A surface that mixes exposed charges with hydrophobic patches poses a double problem: a binder has to cover the nonpolar side chains without stranding charged ones away from water. The target here, a UBP-type domain-containing protein from Bilateria, presents such a site, with leucines and a valine on a helix, and glutamates, an arginine and aromatic rings on nearby strands and loops.

Target sequence: MAEGSSGACGGGGVSTFLLVDNPEVETMHAVIPLEWCKHLESISPVPAAGISTSASCEECKDSHENWVCLHCYKVLCGRFVHEHMLLHGVSQEHYMVLSFSDLSVWCYACESYVHNDLLMDAKRAAHRDKFGEDIPNTN

Starting nanobody: EVQLVESGGGLVQTGDSLRLSCAASGSGVQYYSMAWFRQAPGKQRELVARVMMLGRLIYADFAKVRFTISRDTAKQTVYLQMSSLRPEDTAVYYCAVLHMLDAYWGQGTQVTVSS

A model of the two together, with the target as the first chain:
Amino acid sequence: MAEGSSGACGGGGVSTFLLVDNPEVETMHAVIPLEWCKHLESISPVPAAGISTSASCEECKDSHENWVCLHCYKVLCGRFVHEHMLLHGVSQEHYMVLSFSDLSVWCYACESYVHNDLLMDAKRAAHRDKFGEDIPNTN
Amino acid sequence: EVQLVESGGGLVQTGDSLRLSCAASGSGVQYYSMAWFRQAPGKQRELVARVMMLGRLIYADFAKVRFTISRDTAKQTVYLQMSSLRPEDTAVYYCAVLHMLDAYWGQGTQVTVSS
Repeated sequence: MAEGSSGACGGGGVSTFLLVDNPEVETMHAVIPLEWCKHLESISPVPAAGISTSASCEECKDSHENWVCLHCYKVLCGRFVHEHMLLHGVSQEHYMVLSFSDLSVWCYACESYVHNDLLMDAKRAAHRDKFGEDIPNTN
Repeated sequence: EVQLVESGGGLVQTGDSLRLSCAASGSGVQYYSMAWFRQAPGKQRELVARVMMLGRLIYADFAKVRFTISRDTAKQTVYLQMSSLRPEDTAVYYCAVLHMLDAYWGQGTQVTVSS
């Protein structure tokens, strides 16, 4: 399994929240991504220029925690900065975004991580730019 | 930043109804989902109902028929209308604002249903 931890892989995504004794920081179970969501139909091909994982947020220029929109390929910051990607996703109805931190894909509309073979072109492009090498073959 | 104020709990009899309210404030809360959870003594906290950012409603199986969640987006207030209450619904009910893996919790409001 490409994304699963040992013993945690299953036949579908499950989002689970557990309360812990730290009200400011929640420890969550590992989230198993959905294998499909309808918003995968709205992603666009990776641009010929590729994905620049060192790019700053196009709105606030912050470089610490950025995502790329998988529809229009704008780069905007995530929840640990000013969350401009969320604002973009809602206003443009662009719900599928890829993290430059760990290359995970989040769907704002389904409020879940998603993994599917349709995302591999974007994940390979981002991985190549971030690490200078292709993603190792599956598993 | 995110602050949550629950109200509406109390002591009621089996078969009664209650309406819980939770007002959220803070930057960005209009874009986060809101939920009610409950925790009975000695049990884990469990989801009751969730209103997602785009309006989709999620209910736990025990709540699907008897409880209704709704959200007033102008006030950023979420409500839980509970009907046909049973003693097993006795718990502290917590309001939450949820974004990705982050959860922000209210102080909780006690609901007690007597026989």

All structures and binding effects described here are computed, and none is measured. Numbering runs sequentially along each chain rather than by an antibody scheme, and residues are the nanobody's unless assigned to the target. Each candidate is made from, and compared with, the best design so far, called the baseline.

Y31F+D102L performs about the same as the starting design in silico. In CDR1, Phe31 covers target Leu86, Leu87 and Val90 as Tyr31 does, which suggests that the hydroxyl is dispensable. In CDR3, Leu102 trades the salt bridge between Asp102 and target Arg79 for glancing contacts. The two effects cannot be separated, and neither change is kept.

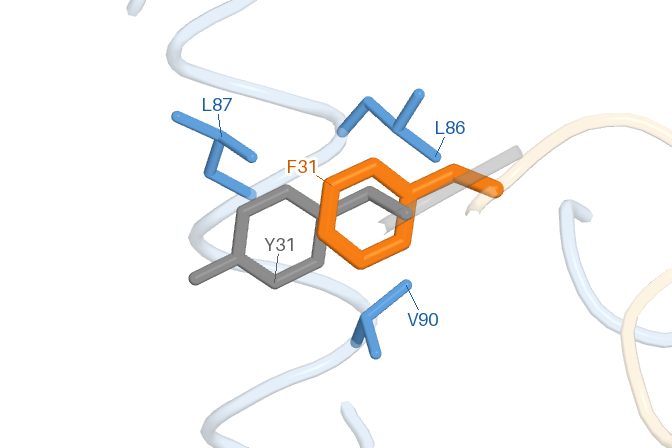
Y31F, with the old side chain in gray, the new one in orange, and target Leu86, Leu87 and Val90 in blue. Throughout, dashed lines are the polar contacts of just the one model drawn; the description keeps to bonds found in a majority of the models.

R50N+L54V is expected to reduce affinity sharply. In the baseline's CDR2, Arg50 pairs with target Glu111, while Leu54 rests against target Tyr95 and Ala109. The candidate removes the charge, shortens the hydrophobic side chain and cannot be placed reliably on the target. Either change could be responsible.

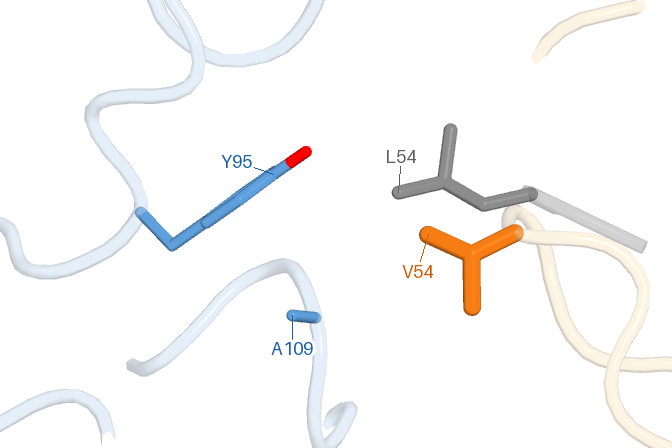
L54V beside target Tyr95 and Ala109.

L98V leaves predicted affinity essentially unchanged. Leu98 in CDR3 has no stable partner, and Val98 only grazes target Leu19 and Glu111. The nanobody shifts and its Arg45 picks up a salt bridge with target Asp21, without net benefit, so the baseline stands.

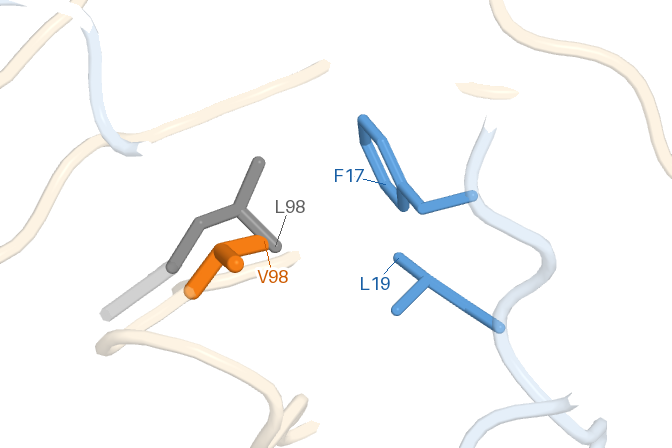
L98V with target Phe17 and Leu19.

Y32K outperforms the baseline in silico and is carried forward. Tyr32 in CDR1 hydrogen-bonds to target Glu83 and lies against both it and target Leu86, whereas Lys32 holds no lasting contact in the shifted pose. The contacts do not explain the gain, although a positive charge near that glutamate may be favorable.

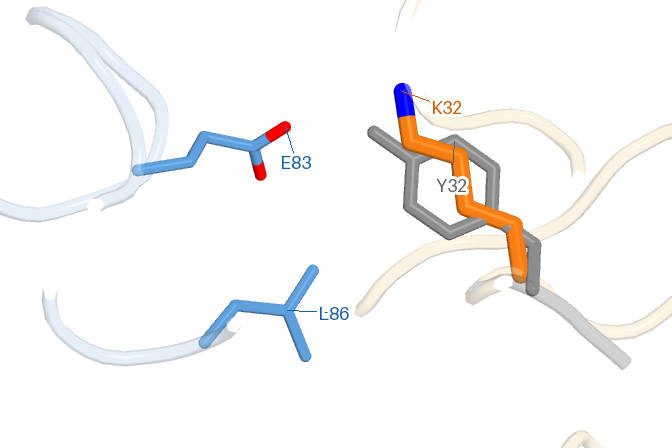
Y32K near target Glu83 and Leu86.

Y31G+R56K underperforms by a wide margin in silico. The ring covering target Leu86, Leu87 and Val90 is gone, Gly31 merely brushes the first of these, and the nanobody adopts a different pose. Neither Arg56 nor Lys56 engages the target consistently, so the lost ring is the likelier cause, though it is not tested alone.

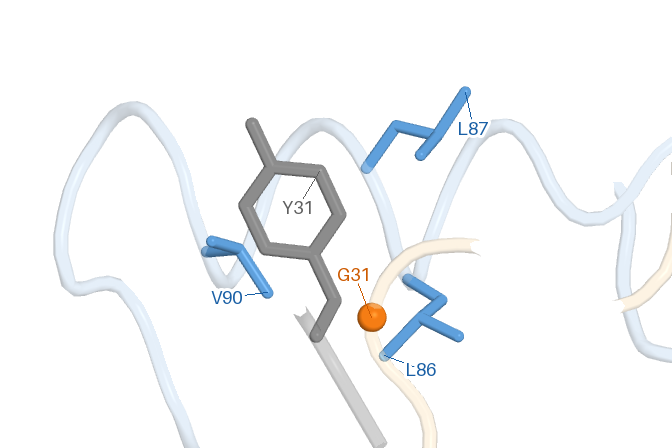
Y31G facing target Leu86, Leu87 and Val90.

For K32R+L101P, a large drop in affinity is expected. Lys32 has no fixed partner to lose, but Leu101 in CDR3 sits against target Val31 and Tyr113 in the baseline. The candidate yields no dependable pose. Proline restricts the backbone and may distort the loop, but a contribution from Arg32 cannot be excluded.

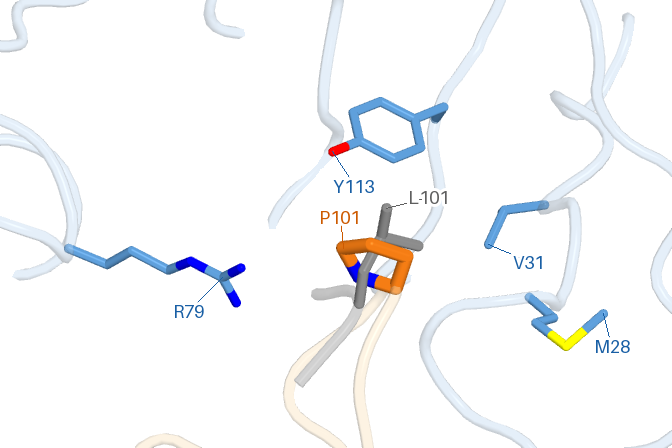
L101P with target Met28, Val31, Arg79 and Tyr113.

S33T underperforms the baseline in silico. Thr33 in CDR1 preserves the serine's hydrogen bond to target Glu111, yet the pose moves and Arg50 loses its salt bridge to that glutamate. Leu54 also leaves target Tyr95, and His99 loses its hydrogen bond to target Glu83 while meeting target Tyr108. The extra methyl group may be hard to accommodate without displacing its neighbors.

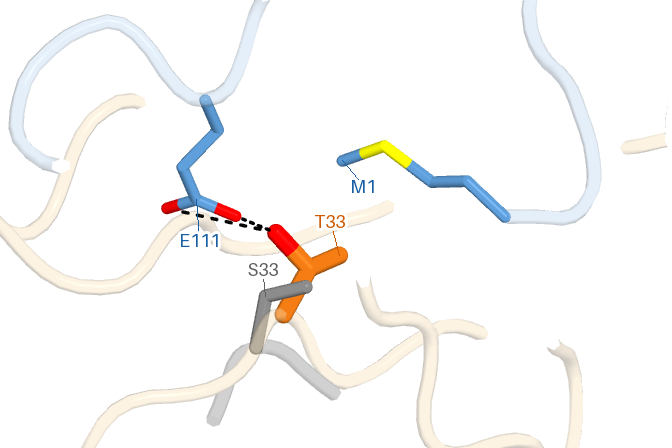
S33T next to target Glu111.

R56Q+L101H is expected to reduce affinity. Position 56 in CDR2 still has no regular partner. His101 stays against target Tyr113 and adds hydrogen bonds to it and to target Arg79, but gives up the leucine's contact with target Val31. New hydrogen bonds need not repay the cost of shedding water, though either change could account for the result.

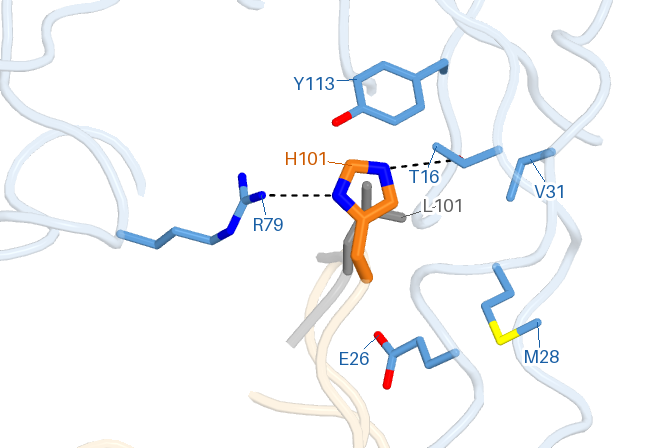
L101H among target Val31, Arg79 and Tyr113.

On its own, L54V underperforms in silico. Valine, one carbon smaller than leucine, still touches target Ala109 but no longer reaches target Tyr95. Reach therefore seems to matter here, and this change may have contributed to the earlier loss with R50N+L54V.

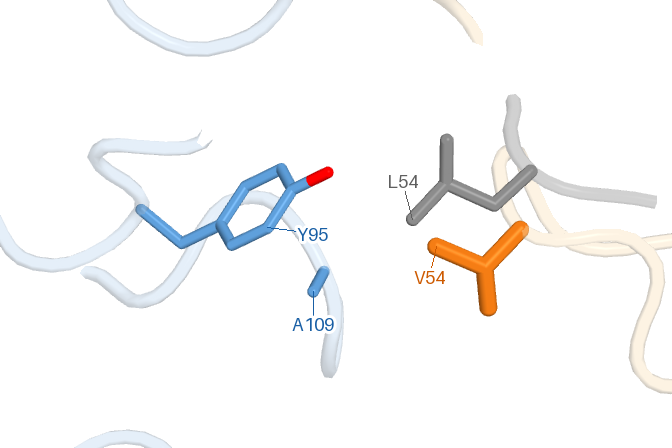
L54V as a single change, with target Tyr95 and Ala109.

R50Y is expected to weaken binding greatly. The salt bridge to target Glu111 becomes a hydrogen bond from a neutral side chain, and Leu101 slips off target Tyr113 as the pose adjusts. Together with the candidate carrying Asn50, this points to a need for positive charge opposite the glutamate.

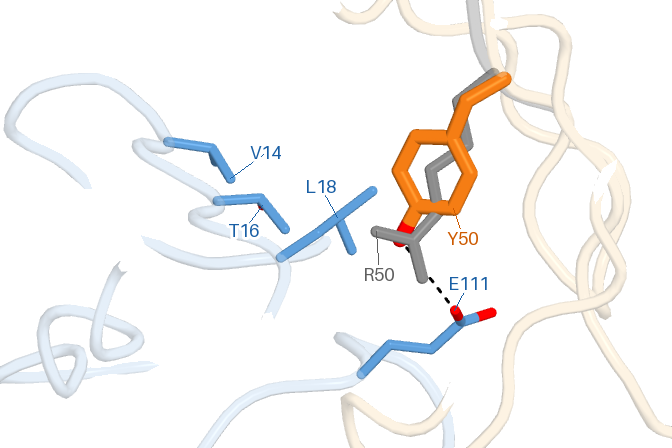
R50Y with target Val14, Thr16, Leu18 and Glu111.

With R56Y, the design underperforms in silico. Neither arginine nor tyrosine makes a persistent contact with the target. The pose shifts, but the contacts offer no explanation for the loss.

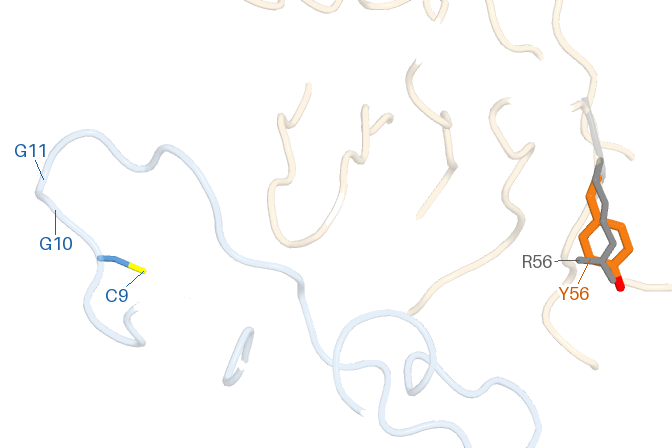
R56Y and target Cys9, Gly10 and Gly11.

H99N is expected to reduce affinity severely. His99 in CDR3 lies against target Arg79 and Glu83 and hydrogen-bonds to the latter. With asparagine, no trustworthy binding geometry emerges. An amide can also form hydrogen bonds, so the size and flat face of the imidazole ring are plausibly what is missed.

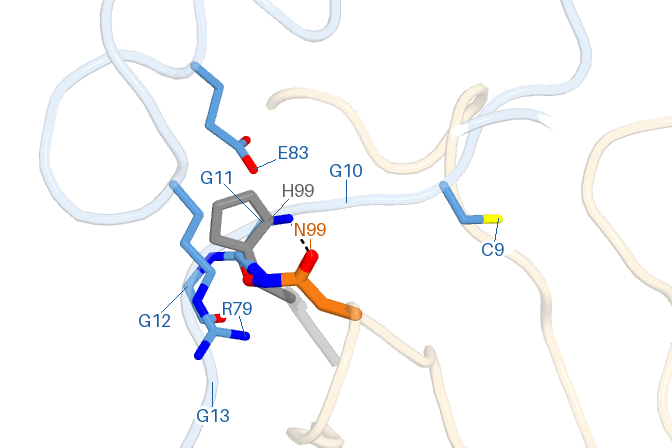
H99N with target Arg79 and Glu83.

M52F falls far below the baseline in silico. Met52 in CDR2 contacts target Cys110 and Glu111, and Phe52 retains only the glutamate. His99 gains target Tyr108, but Met53 loses that residue and Leu54 loses target Tyr95. The rigid ring appears to reseat CDR2, with too little in this candidate to compensate.

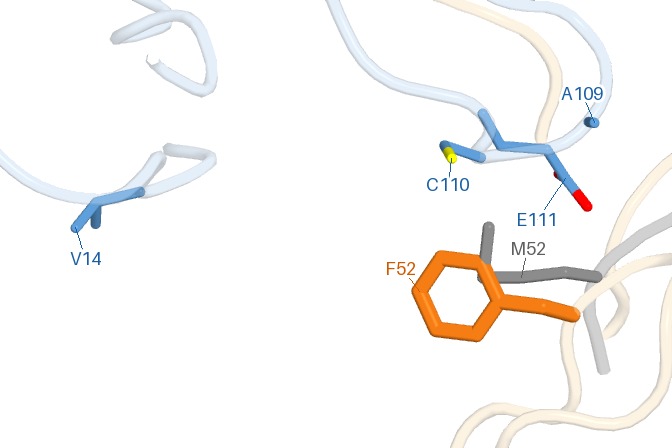
M52F beside target Ala109, Cys110 and Glu111.

G28N+M52Y is expected to enhance affinity, and both changes enter the baseline. Where Gly28 in CDR1 has no stable contact, Asn28 hydrogen-bonds to target Glu83 and leans on target Leu86. Tyr52 behaves much like Phe52, keeping target Glu111 but not Cys110, with the same losses at Met53 and Leu54. Ser33 adds a backbone hydrogen bond to target Glu111, and His99 and Met100 settle against target Tyr108, although His99 gives up its hydrogen bond to target Glu83. The resemblance to M52F hints that Asn28 supplies the gain, but the tyrosine hydroxyl could also matter, and neither change is isolated.

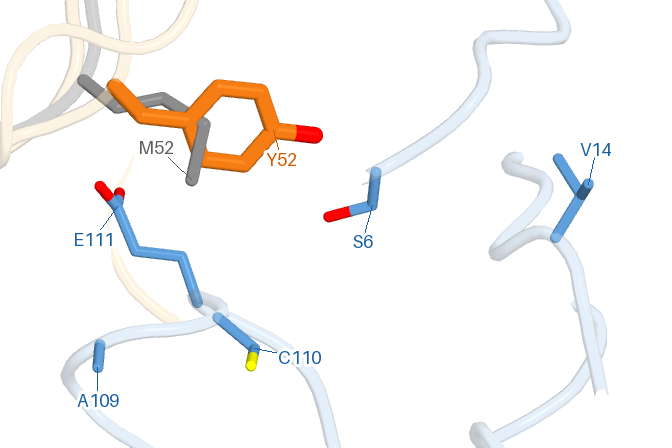
M52Y beside target Ala109, Cys110 and Glu111.

L101G outperforms that baseline in silico and is retained. Leu101 by now contacts target Met28 and Tyr113, with a hydrogen bond between its backbone and the methionine's. Gly101 only skims target Trp106 and Tyr113, but neighboring Met100 gains a backbone hydrogen bond to target Tyr113 while leaving target Tyr108. Glycine's flexibility may let CDR3 sit better, a reading consistent with the poorer candidates carrying proline or histidine here.

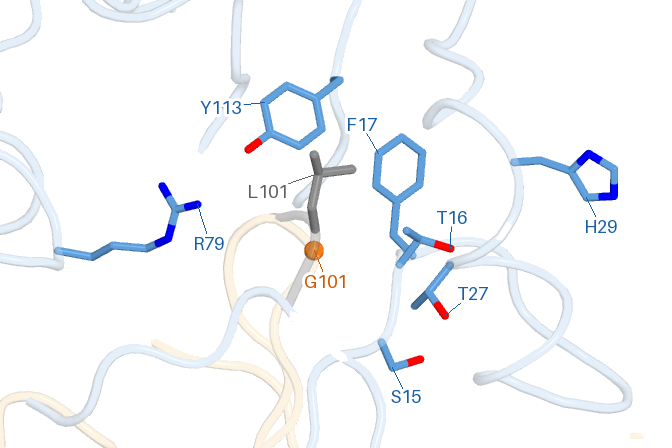
L101G with target Phe17, Arg79 and Tyr113.

A steep loss of affinity is predicted for A103L. Ala103 in CDR3 has no regular partner, while Leu103 reaches target Phe17, and Met53 and Leu54 regain target Tyr108 and Tyr95, respectively. However, Asn28 comes off target Leu86, and the backbone hydrogen bonds from Ser33 to target Glu111 and from Met100 to target Tyr113 disappear. The added bulk seems to pull the nanobody away from more valuable interactions.

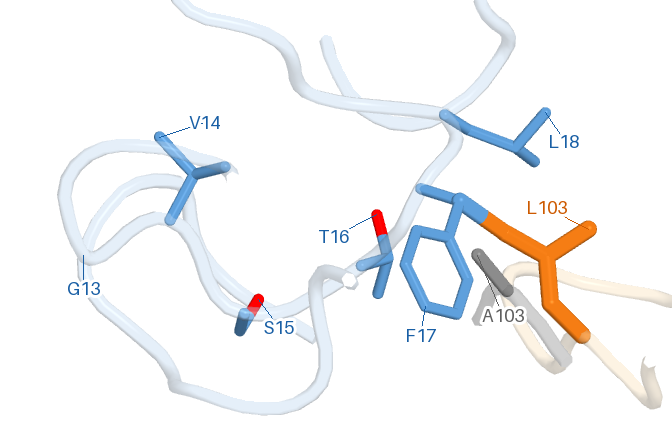
A103L alongside the target segment from Gly13 to Leu18, including Phe17.

K32M underperforms heavily in silico. In the current baseline, Lys32 forms a salt bridge with target Glu83, which the similarly shaped but neutral methionine hardly contacts. His99 moves onto that glutamate and away from target Leu86 and Tyr108. This supports the idea that charge underlies the earlier advantage of lysine over tyrosine.

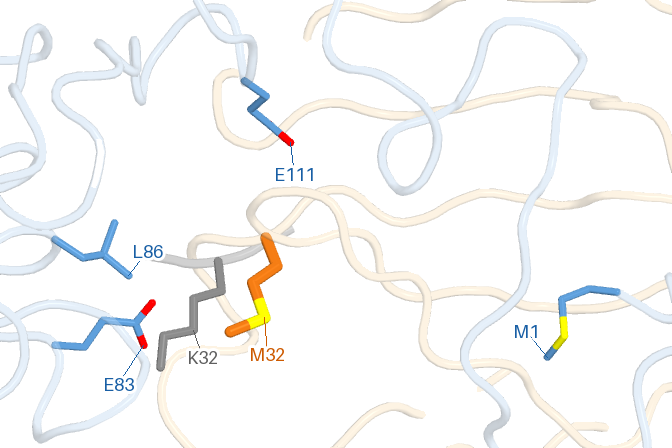
K32M with target Glu83, Leu86 and Glu111.

M100I is expected to reduce affinity substantially. Like Met100, Ile100 nestles against target Trp67, Arg79 and Trp106. It adds packing against target Tyr113, while its backbone hydrogen bond switches from that tyrosine to target Arg79. These contacts do not readily explain so large a loss, but a flexible, unbranched chain may fit the tryptophans better than a β-branched one.

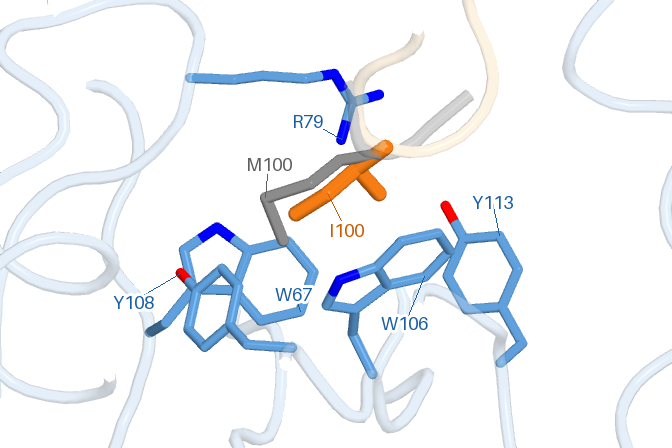
M100I among target Trp67, Arg79, Trp106, Tyr108 and Tyr113.

The best design overall carries G28N+Y32K+M52Y+L101G. It far outperforms the starting nanobody in silico, and its interface is predicted with confidence.

Final sequence: EVQLVESGGGLVQTGDSLRLSCAASGSNVQYKSMAWFRQAPGKQRELVARVYMLGRLIYADFAKVRFTISRDTAKQTVYLQMSSLRPEDTAVYYCAVLHMGDAYWGQGTQVTVSS

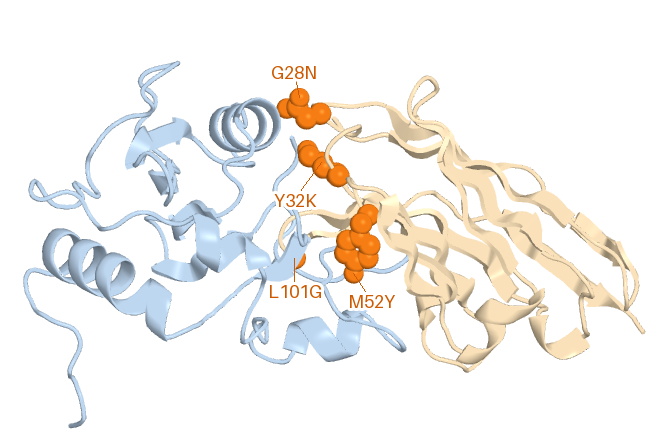
The whole final complex, with the target in pale blue, the nanobody in pale orange and the side chains that differ from the start as orange spheres.

The predictions favor a binder that meets each of the site's two glutamates with a positive charge backed by hydrogen bonds. Target Glu83 takes a salt bridge from Lys32 and hydrogen bonds from Ser27 and Asn28. Target Glu111 takes a salt bridge from Arg50, hydrogen bonds from the small Ser33 and the Met53 backbone, and packing from Tyr52, which is favored only as tested, together with Asn28. The salt bridge from Asp102 to target Arg79 appears more negotiable.

Around these charges, the models prefer an aromatic ring at position 31 over target Leu86, Leu87 and Val90, leucine rather than valine at 54, and histidine at 99 against target Arg79, Leu86 and Tyr108. They also favor methionine at 100 against target Trp67 and Trp106, followed by a flexible glycine at 101. They argue against neutralizing positions 32 or 50, introducing β-branched residues at 33, 54 or 100, and placing phenylalanine alone at 52, tyrosine at 56 or leucine at 103, even when such a change brings a new contact.